# Fitting a minibinder to a TfoX N-terminal domain

The surface this binder covers is a patch of strands and loops on a TfoX N-terminal domain-containing protein from Actinomycetota. It mixes aromatic rings and methionines with positively charged side chains and glycine-containing loops. The binder is a helical miniprotein of 83 residues.

Target sequence: MTVDELFERASRRLVRGPGVEQGRMLHAVGLRVAGGKYFAFVTGGQLVVKLPAGRVAELIASREGIPFSAGKGRPMKEWVGLRPRDEAACAAYLREARKFVAGESLVPG

Starting binder: MSEKEKEVEKLIKEILKYLKKLMGEGDFTVVKKAAKAEDKLMELAKNNPKYQKIGVKRLGPFMPKLADFMNKHQEKIKKELKQ

Predicted complex (target, then binder):
Amino acid sequence: MTVDELFERASRRLVRGPGVEQGRMLHAVGLRVAGGKYFAFVTGGQLVVKLPAGRVAELIASREGIPFSAGKGRPMKEWVGLRPRDEAACAAYLREARKFVAGESLVPG
Amino acid sequence: MSEKEKEVEKLIKEILKYLKKLMGEGDFTVVKKAAKAEDKLMELAKNNPKYQKIGVKRLGPFMPKLADFMNKHQEKIKKELKQ
Repeated sequence: MTVDELFERASRRLVRGPGVEQGRMLHAVGLRVAGGKYFAFVTGGQLVVKLPAGRVAELIASREGIPFSAGKGRPMKEWVGLRPRDEAACAAYLREARKFVAGESLVPG
Repeated sequence: MSEKEKEVEKLIKEILKYLKKLMGEGDFTVVKKAAKAEDKLMELAKNNPKYQKIGVKRLGPFMPKLADFMNKHQEKIKKELKQ
């Protein structure tokens, strides 16, 4: 099962629950908190998720994650590329990213 | 190179140019133009896996950066798209 297929299955479950919407940007389908921030896409055969910078660094150090760059730029601090092995792993990363961006939206000024 | 392939390459270059103006220069007037170019590219690629693949390869790497930008400027982007 490809990462694209795992994402489709995991995202369908999240969208059935409250607070998550599917959206489309520039040929890619992504997930966002309802009325808020995008936190996941699939591109280049990878699941790409928004996570805290420390968590991104941990995933890269453990080789679970791959640094992700916009084009030829430097690796993004709060986005990481992943290749989850199954739907459960994919869903876990999606929930983690959702929690992060939902908390970002609620952070007081 | 076929005429359709030339048009796909032209649209990708236009989209990338508009993204640079938007995110690099803060020019929100290009949002509607970028959306129109994307719509045209999607139509050209609709039943052509080769062009779908090129679109993902060329534009996909910019999706997280665009997402971060759009998250910071949601109201401005939304307003421009409604025109």

Every structure and outcome here comes from computational prediction, and none has been checked by experiment.

At the start, the binder's third helix supplies most of the interface, while its first and second helices meet the target around L26 and H27. Each round makes one change to the reference, meaning the best design so far. A change is carried forward only if it ranks better.

## 1. What does L41I do?

L41I ranks about the same as the starting design, which remains the reference. On the binder's second helix, leucine and isoleucine each rest against target H27. Binder I15 also picks up a contact with target L26, but that brings no clear benefit.

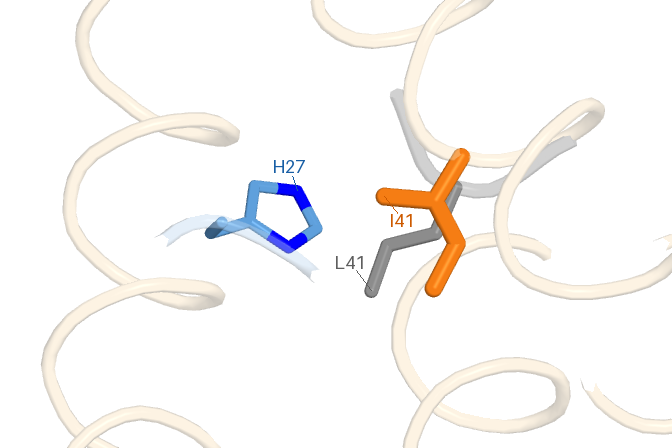
L41I beside target H27, with the old side chain in gray, the new one in orange and the target in blue. These views use one predicted model apiece and draw its polar contacts as dashes; the text counts only contacts that most of the models share.

## 2. How does D68L fare?

D68L ranks far worse and is dropped. The aspartate, on the third helix, forms a salt bridge with target K50, and it hydrogen-bonds to and lies against target W79. Leucine can make neither polar interaction, which is a likely cause. The prediction cannot place this variant reliably, so its contacts are unknown.

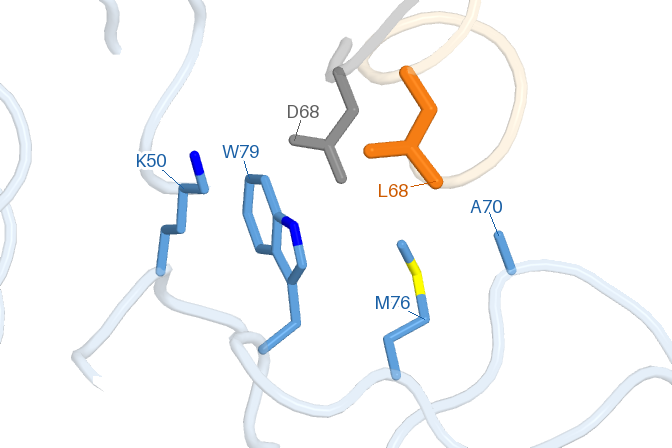
D68L with target K50, A70, M76 and W79.

## 3. What comes of P64A?

P64A ranks better and becomes the reference. The proline, in the third helix, sits against target F68, M76 and W79. Alanine keeps those neighbours and adds target F41.

Contacts shift elsewhere too. Binder L59 meets target H27, and binder E38 reaches target R24 while moving its backbone hydrogen bond from target H27 to L26. Binder F62 and M63 lose touch with target A70 and A28, respectively. The gain may reflect this wider resettling more than any local preference for alanine.

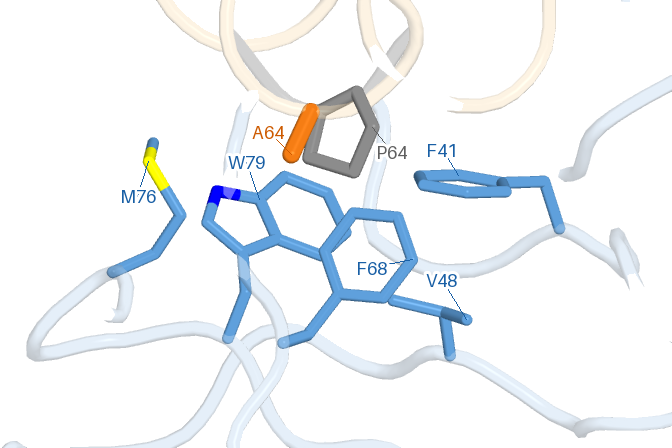
P64A among target F41, V48, F68, M76 and W79.

## 4. Where does L66Y land?

With L66Y the design ranks better, so tyrosine joins A64 in the reference. Leucine at this third-helix position touches target L26, whereas tyrosine spans target M25 as well. Its broad ring plausibly covers more of this hydrophobic stretch.

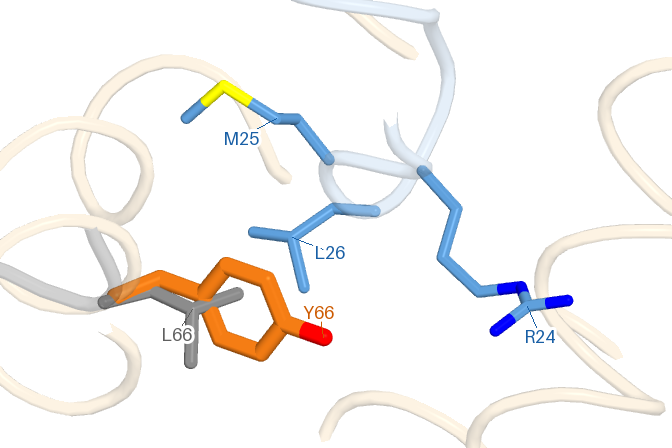
L66Y next to target R24, M25 and L26.

## 5. What happens with Q74S?

Q74S leaves the ranking essentially unchanged and is not kept. Glutamine, late in the third helix, hydrogen-bonds to the backbone of target G35 and G36 and leans on the latter. The shorter serine makes no consistent contact with the target. Those hydrogen bonds therefore seem to add little, perhaps because water can satisfy the same groups.

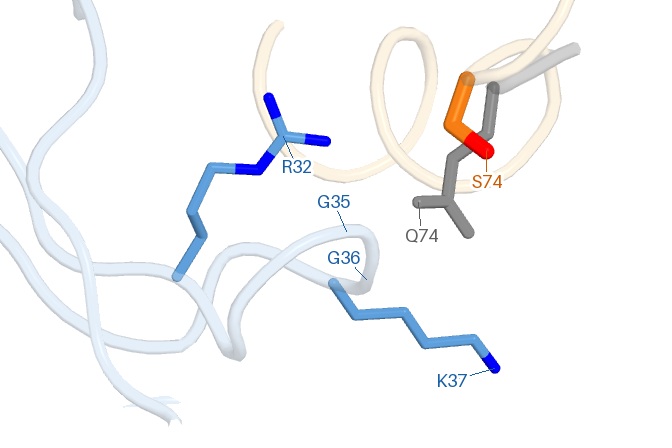
Q74S near target R32, G35, G36 and K37.

## 6. How does M63I compare?

M63I ranks far worse, and methionine stays. From the third helix, it reaches target M25, H27, F41 and T43. Isoleucine holds on to target M25 and F41 and finds F68, but gives up H27 and T43. Both side chains are hydrophobic, so shape is the likely problem: isoleucine is shorter and branches right beside the backbone.

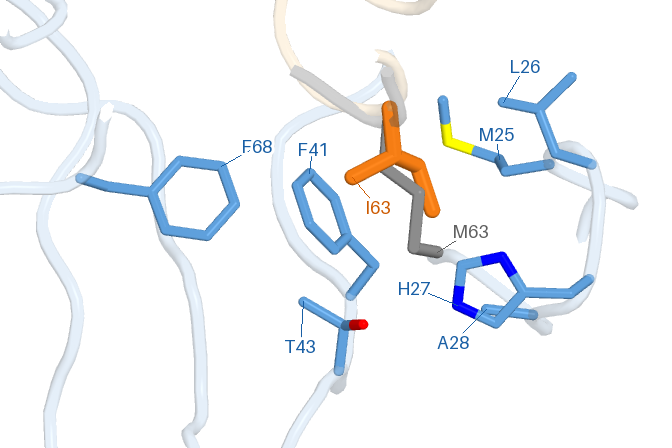
M63I with target M25, L26, H27, A28, F41, T43 and F68.

## 7. What is the effect of N71W?

The N71W design ranks far worse and is set aside. Asparagine, on the third helix, lies against target K37 and Y38 and hydrogen-bonds to that tyrosine's backbone. Tryptophan touches target G36 and K37, with no such bond. Binder A35, Y66 and Q74 also lose their packing against target R24, M25 and G36, respectively. The large ring seems to cost a well-placed polar contact and unsettle the wider fit.

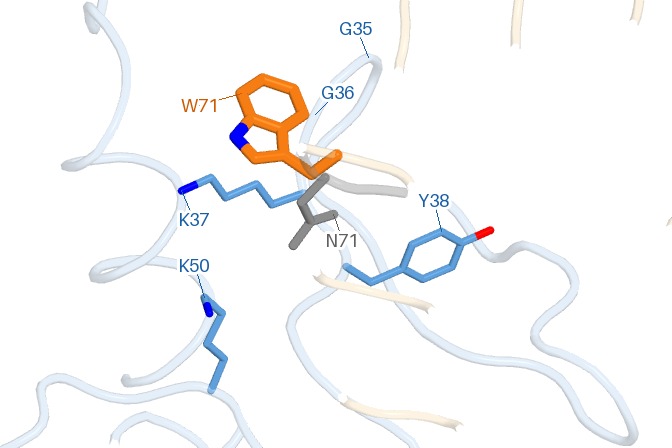
N71W alongside target G35, G36, K37, Y38 and K50.

## 8. How does L19Y turn out?

L19Y ranks far worse, leaving the reference as it is. Either residue at this first-helix position touches target L26, and the only contact lost is between binder M63 and target T43. Tyrosine may crowd the binder's own helices, but the contacts alone do not explain so large a drop.

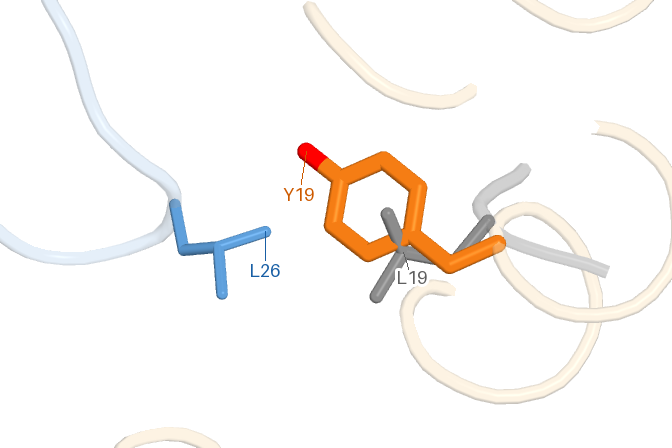
L19Y beside target L26.

## 9. What does L59I bring?

L59I ranks worse, so leucine is retained. Both versions of this third-helix residue sit against target L26 and H27, which leaves the result unexplained by contacts. Isoleucine's different branching and weaker preference for helices are possible causes.

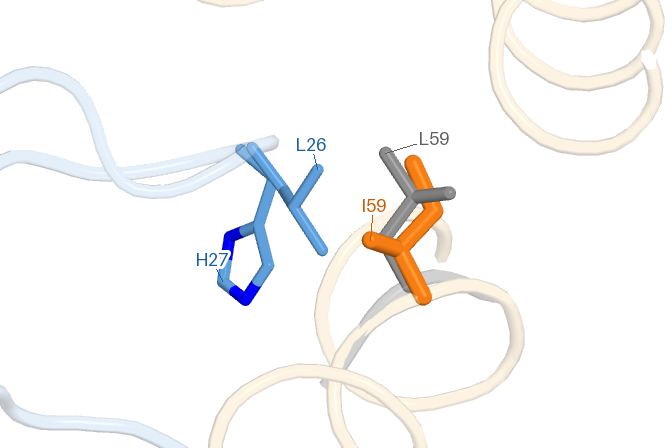
L59I with target L26 and H27.

## 10. What does D68L do in the current reference?

Made alongside A64 and Y66, D68L ranks worse and is again rejected. This time leucine can be seen resting on target M76 and W79, without the aspartate's salt bridge to target K50 or its hydrogen bond to target W79. Binder A64 also trades target F41, M76 and W79 for target A70. Hydrophobic contact appears to be a poor substitute for the polar links here.

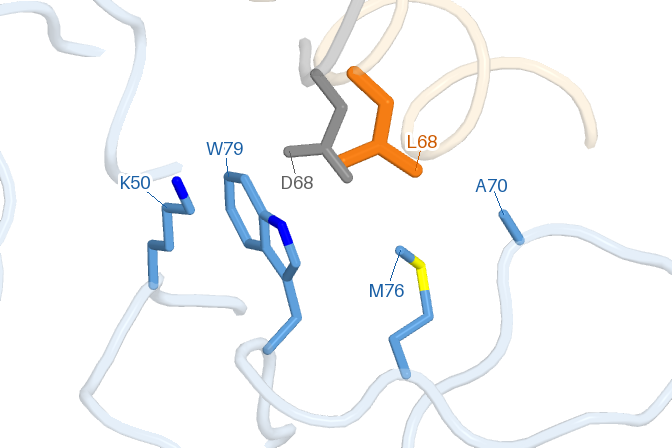
D68L amid target K50, A70, M76 and W79.

## 11. How does M42F rank?

M42F ranks worse than the reference and goes no further. Methionine, on the second helix, contacts target H27 and A28, while phenylalanine meets target R24 and V29 instead. Binder A35 and E38 come away from target R24, and binder M63 from target M25. The rigid ring may win its new place at the expense of these other residues.

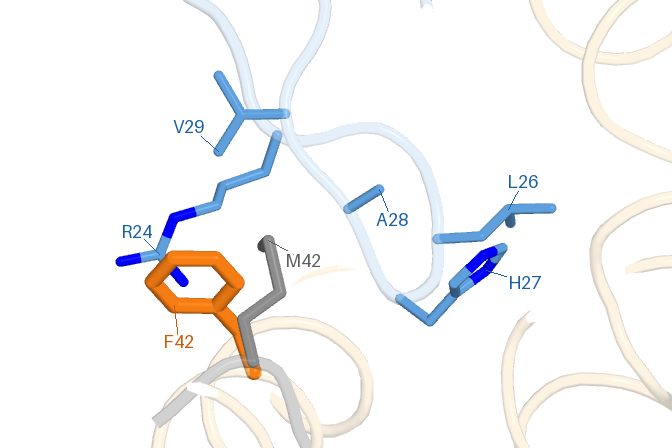
M42F near target R24, L26, H27, A28 and V29.

## 12. What follows from A64W?

With A64W the design ranks far worse, so alanine remains. Tryptophan still touches target F41, F68 and M76, but no longer W79. Although binder A67 gains target M25, binder K65 loses target M76, and the salt bridge between binder D68 and target K50 breaks. This hydrophobic cluster probably has too little room for so large a side chain.

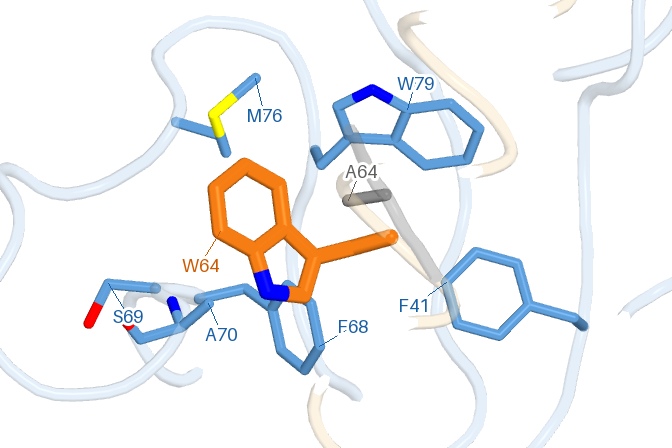
A64W among target F41, F68, S69, A70, M76 and W79.

## 13. Where does D68Q stand?

D68Q ranks worse and is discarded. Glutamine touches target M76 but reproduces none of the aspartate's interactions with target K50 and W79. Nearby, binder A64 loses target W79 and binder K65 loses target M76, while binder A67 gains target M25. Together with the leucine results, this suggests that polarity is not enough and that the short, negatively charged side chain matters.

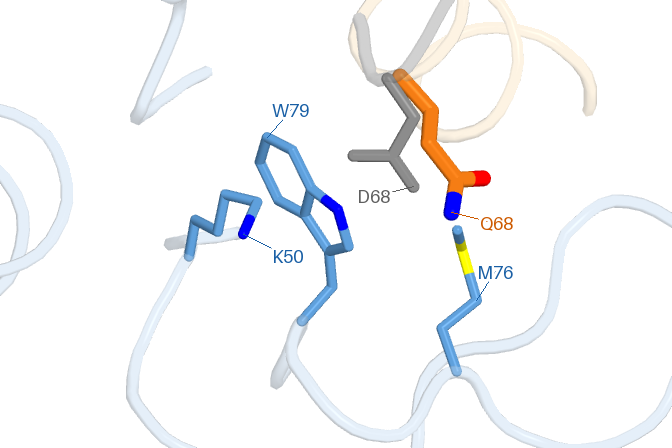
D68Q with target K50, M76 and W79.

## 14. How does Q74L fare?

Q74L ranks better, giving a reference that carries A64, Y66 and L74. Leucine stays against target G36 while giving up glutamine's hydrogen bonds to that loop. Target M25 now meets binder A67 in place of binder Y66.

Glycine has no side chain, so it leaves backbone exposed for a nonpolar group to cover. Serine shed the same hydrogen bonds without any gain, which points to leucine's packing as the likely benefit.

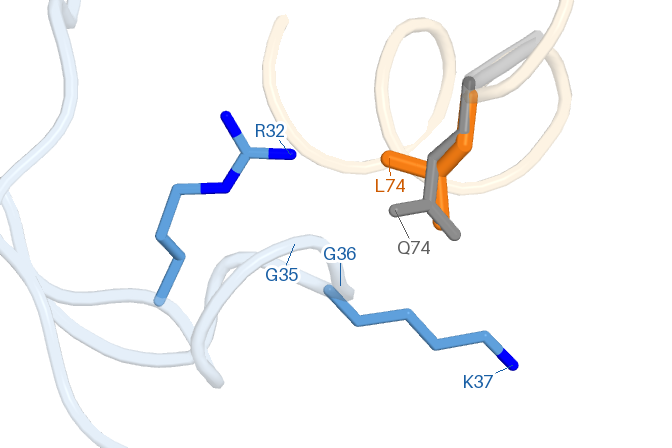
Q74L beside target R32, G35, G36 and K37.

## 15. What comes of E38Q?

E38Q ranks about level with the reference, so glutamate stays. On the second helix, either residue lies against target R24 and L26 and hydrogen-bonds to that leucine's backbone. Binder Y66 also regains target M25. The negative charge seems dispensable here, even next to an arginine.

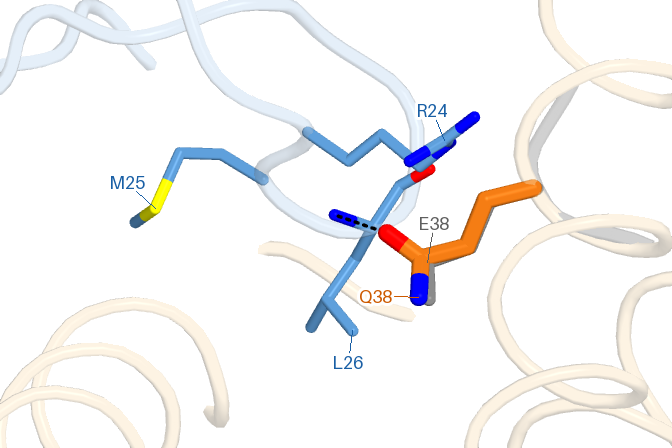
E38Q next to target R24, M25 and L26.

## 16. What happens with M63L?

The M63L design ranks worse and is not adopted. Leucine keeps methionine's contacts with target M25, H27, F41 and T43, and adds L26. Elsewhere, target R24 swaps binder A35 for M42, and target M25 swaps binder A67 for Y66. Nothing in this clearly accounts for the drop, though the isoleucine result also suggests that a flexible, unbranched chain fits this site best.

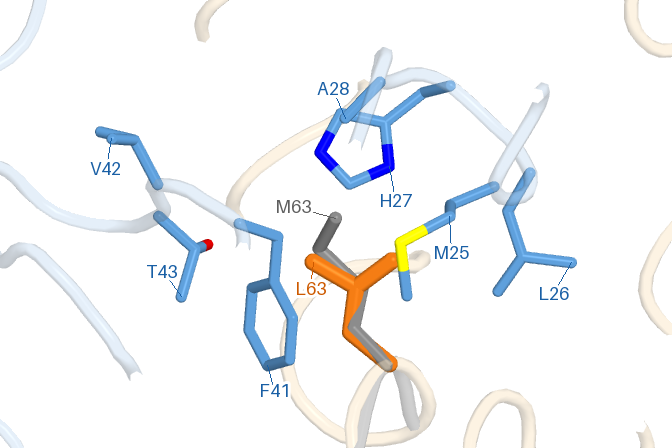
M63L with target M25, L26, H27, A28, F41, V42 and T43.

## 17. How does A64P compare?

A64P, which restores the original proline, ranks about the same, and the reference keeps alanine. Each residue now touches target F41, F68, M76 and W79. With proline, binder M63 gains target L26 and binder Y66 gains target M25, while binder K65 loses target M76. Alanine's advantage in round 3 thus appears to depend on the surrounding sequence, which has since acquired Y66 and L74.

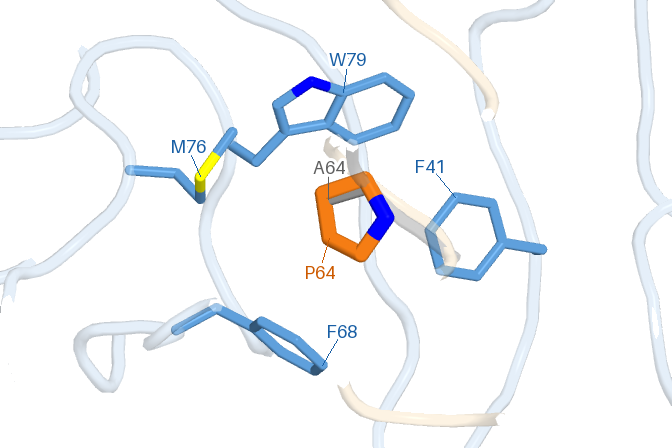
A64P among target F41, F68, M76 and W79.

## The resulting design

The best design overall comes from round 14 and combines P64A, L66Y and Q74L, all on the third helix. It ranks far better than the start, and its interface is predicted with confidence.

Final binder: MSEKEKEVEKLIKEILKYLKKLMGEGDFTVVKKAAKAEDKLMELAKNNPKYQKIGVKRLGPFMAKYADFMNKHLEKIKKELKQ

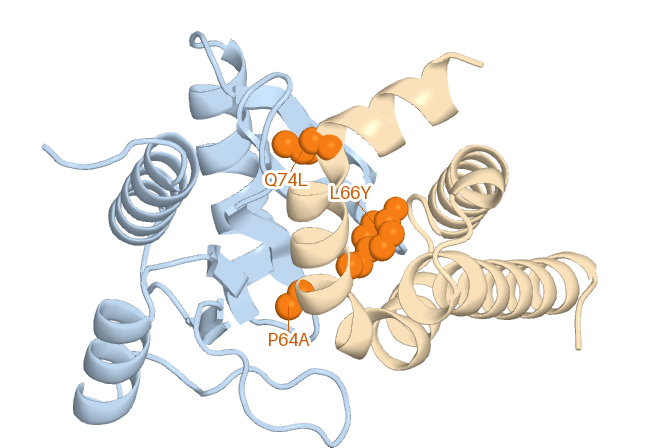
The final complex, with the target in pale blue, the binder in pale orange and the side chains changed by P64A, L66Y and Q74L as orange spheres.

## What this target wants from a binder

The predictions favor an interface carried by the binder's third helix, especially positions 63, 64, 68 and 71. Methionine suits position 63, where it reaches across target M25, H27, F41 and T43. Position 64 calls for a compact residue against the target's aromatic cluster: alanine or, in the final sequence, proline. Aspartate at 68 pairs with target K50 and W79, and asparagine at 71 bonds to the backbone of target Y38.

Around that core, the predictions favor tyrosine at binder position 66, over target L26, and leucine at 74, over target G36. They also prefer keeping binder L19, M42 and L59 around the target's L26 and H27 loop. There is more freedom at binder position 38, which accepts glutamine, and at 41, which accepts isoleucine.

The changes to avoid, in these models, are bulky aromatics at binder positions 19, 42, 64 and 71, loss of the charge at 68, isoleucine at 59, and branched replacements for methionine at 63. Touching the same target residues does not guarantee the same predicted binding, so a side chain's shape deserves as much attention as its chemistry.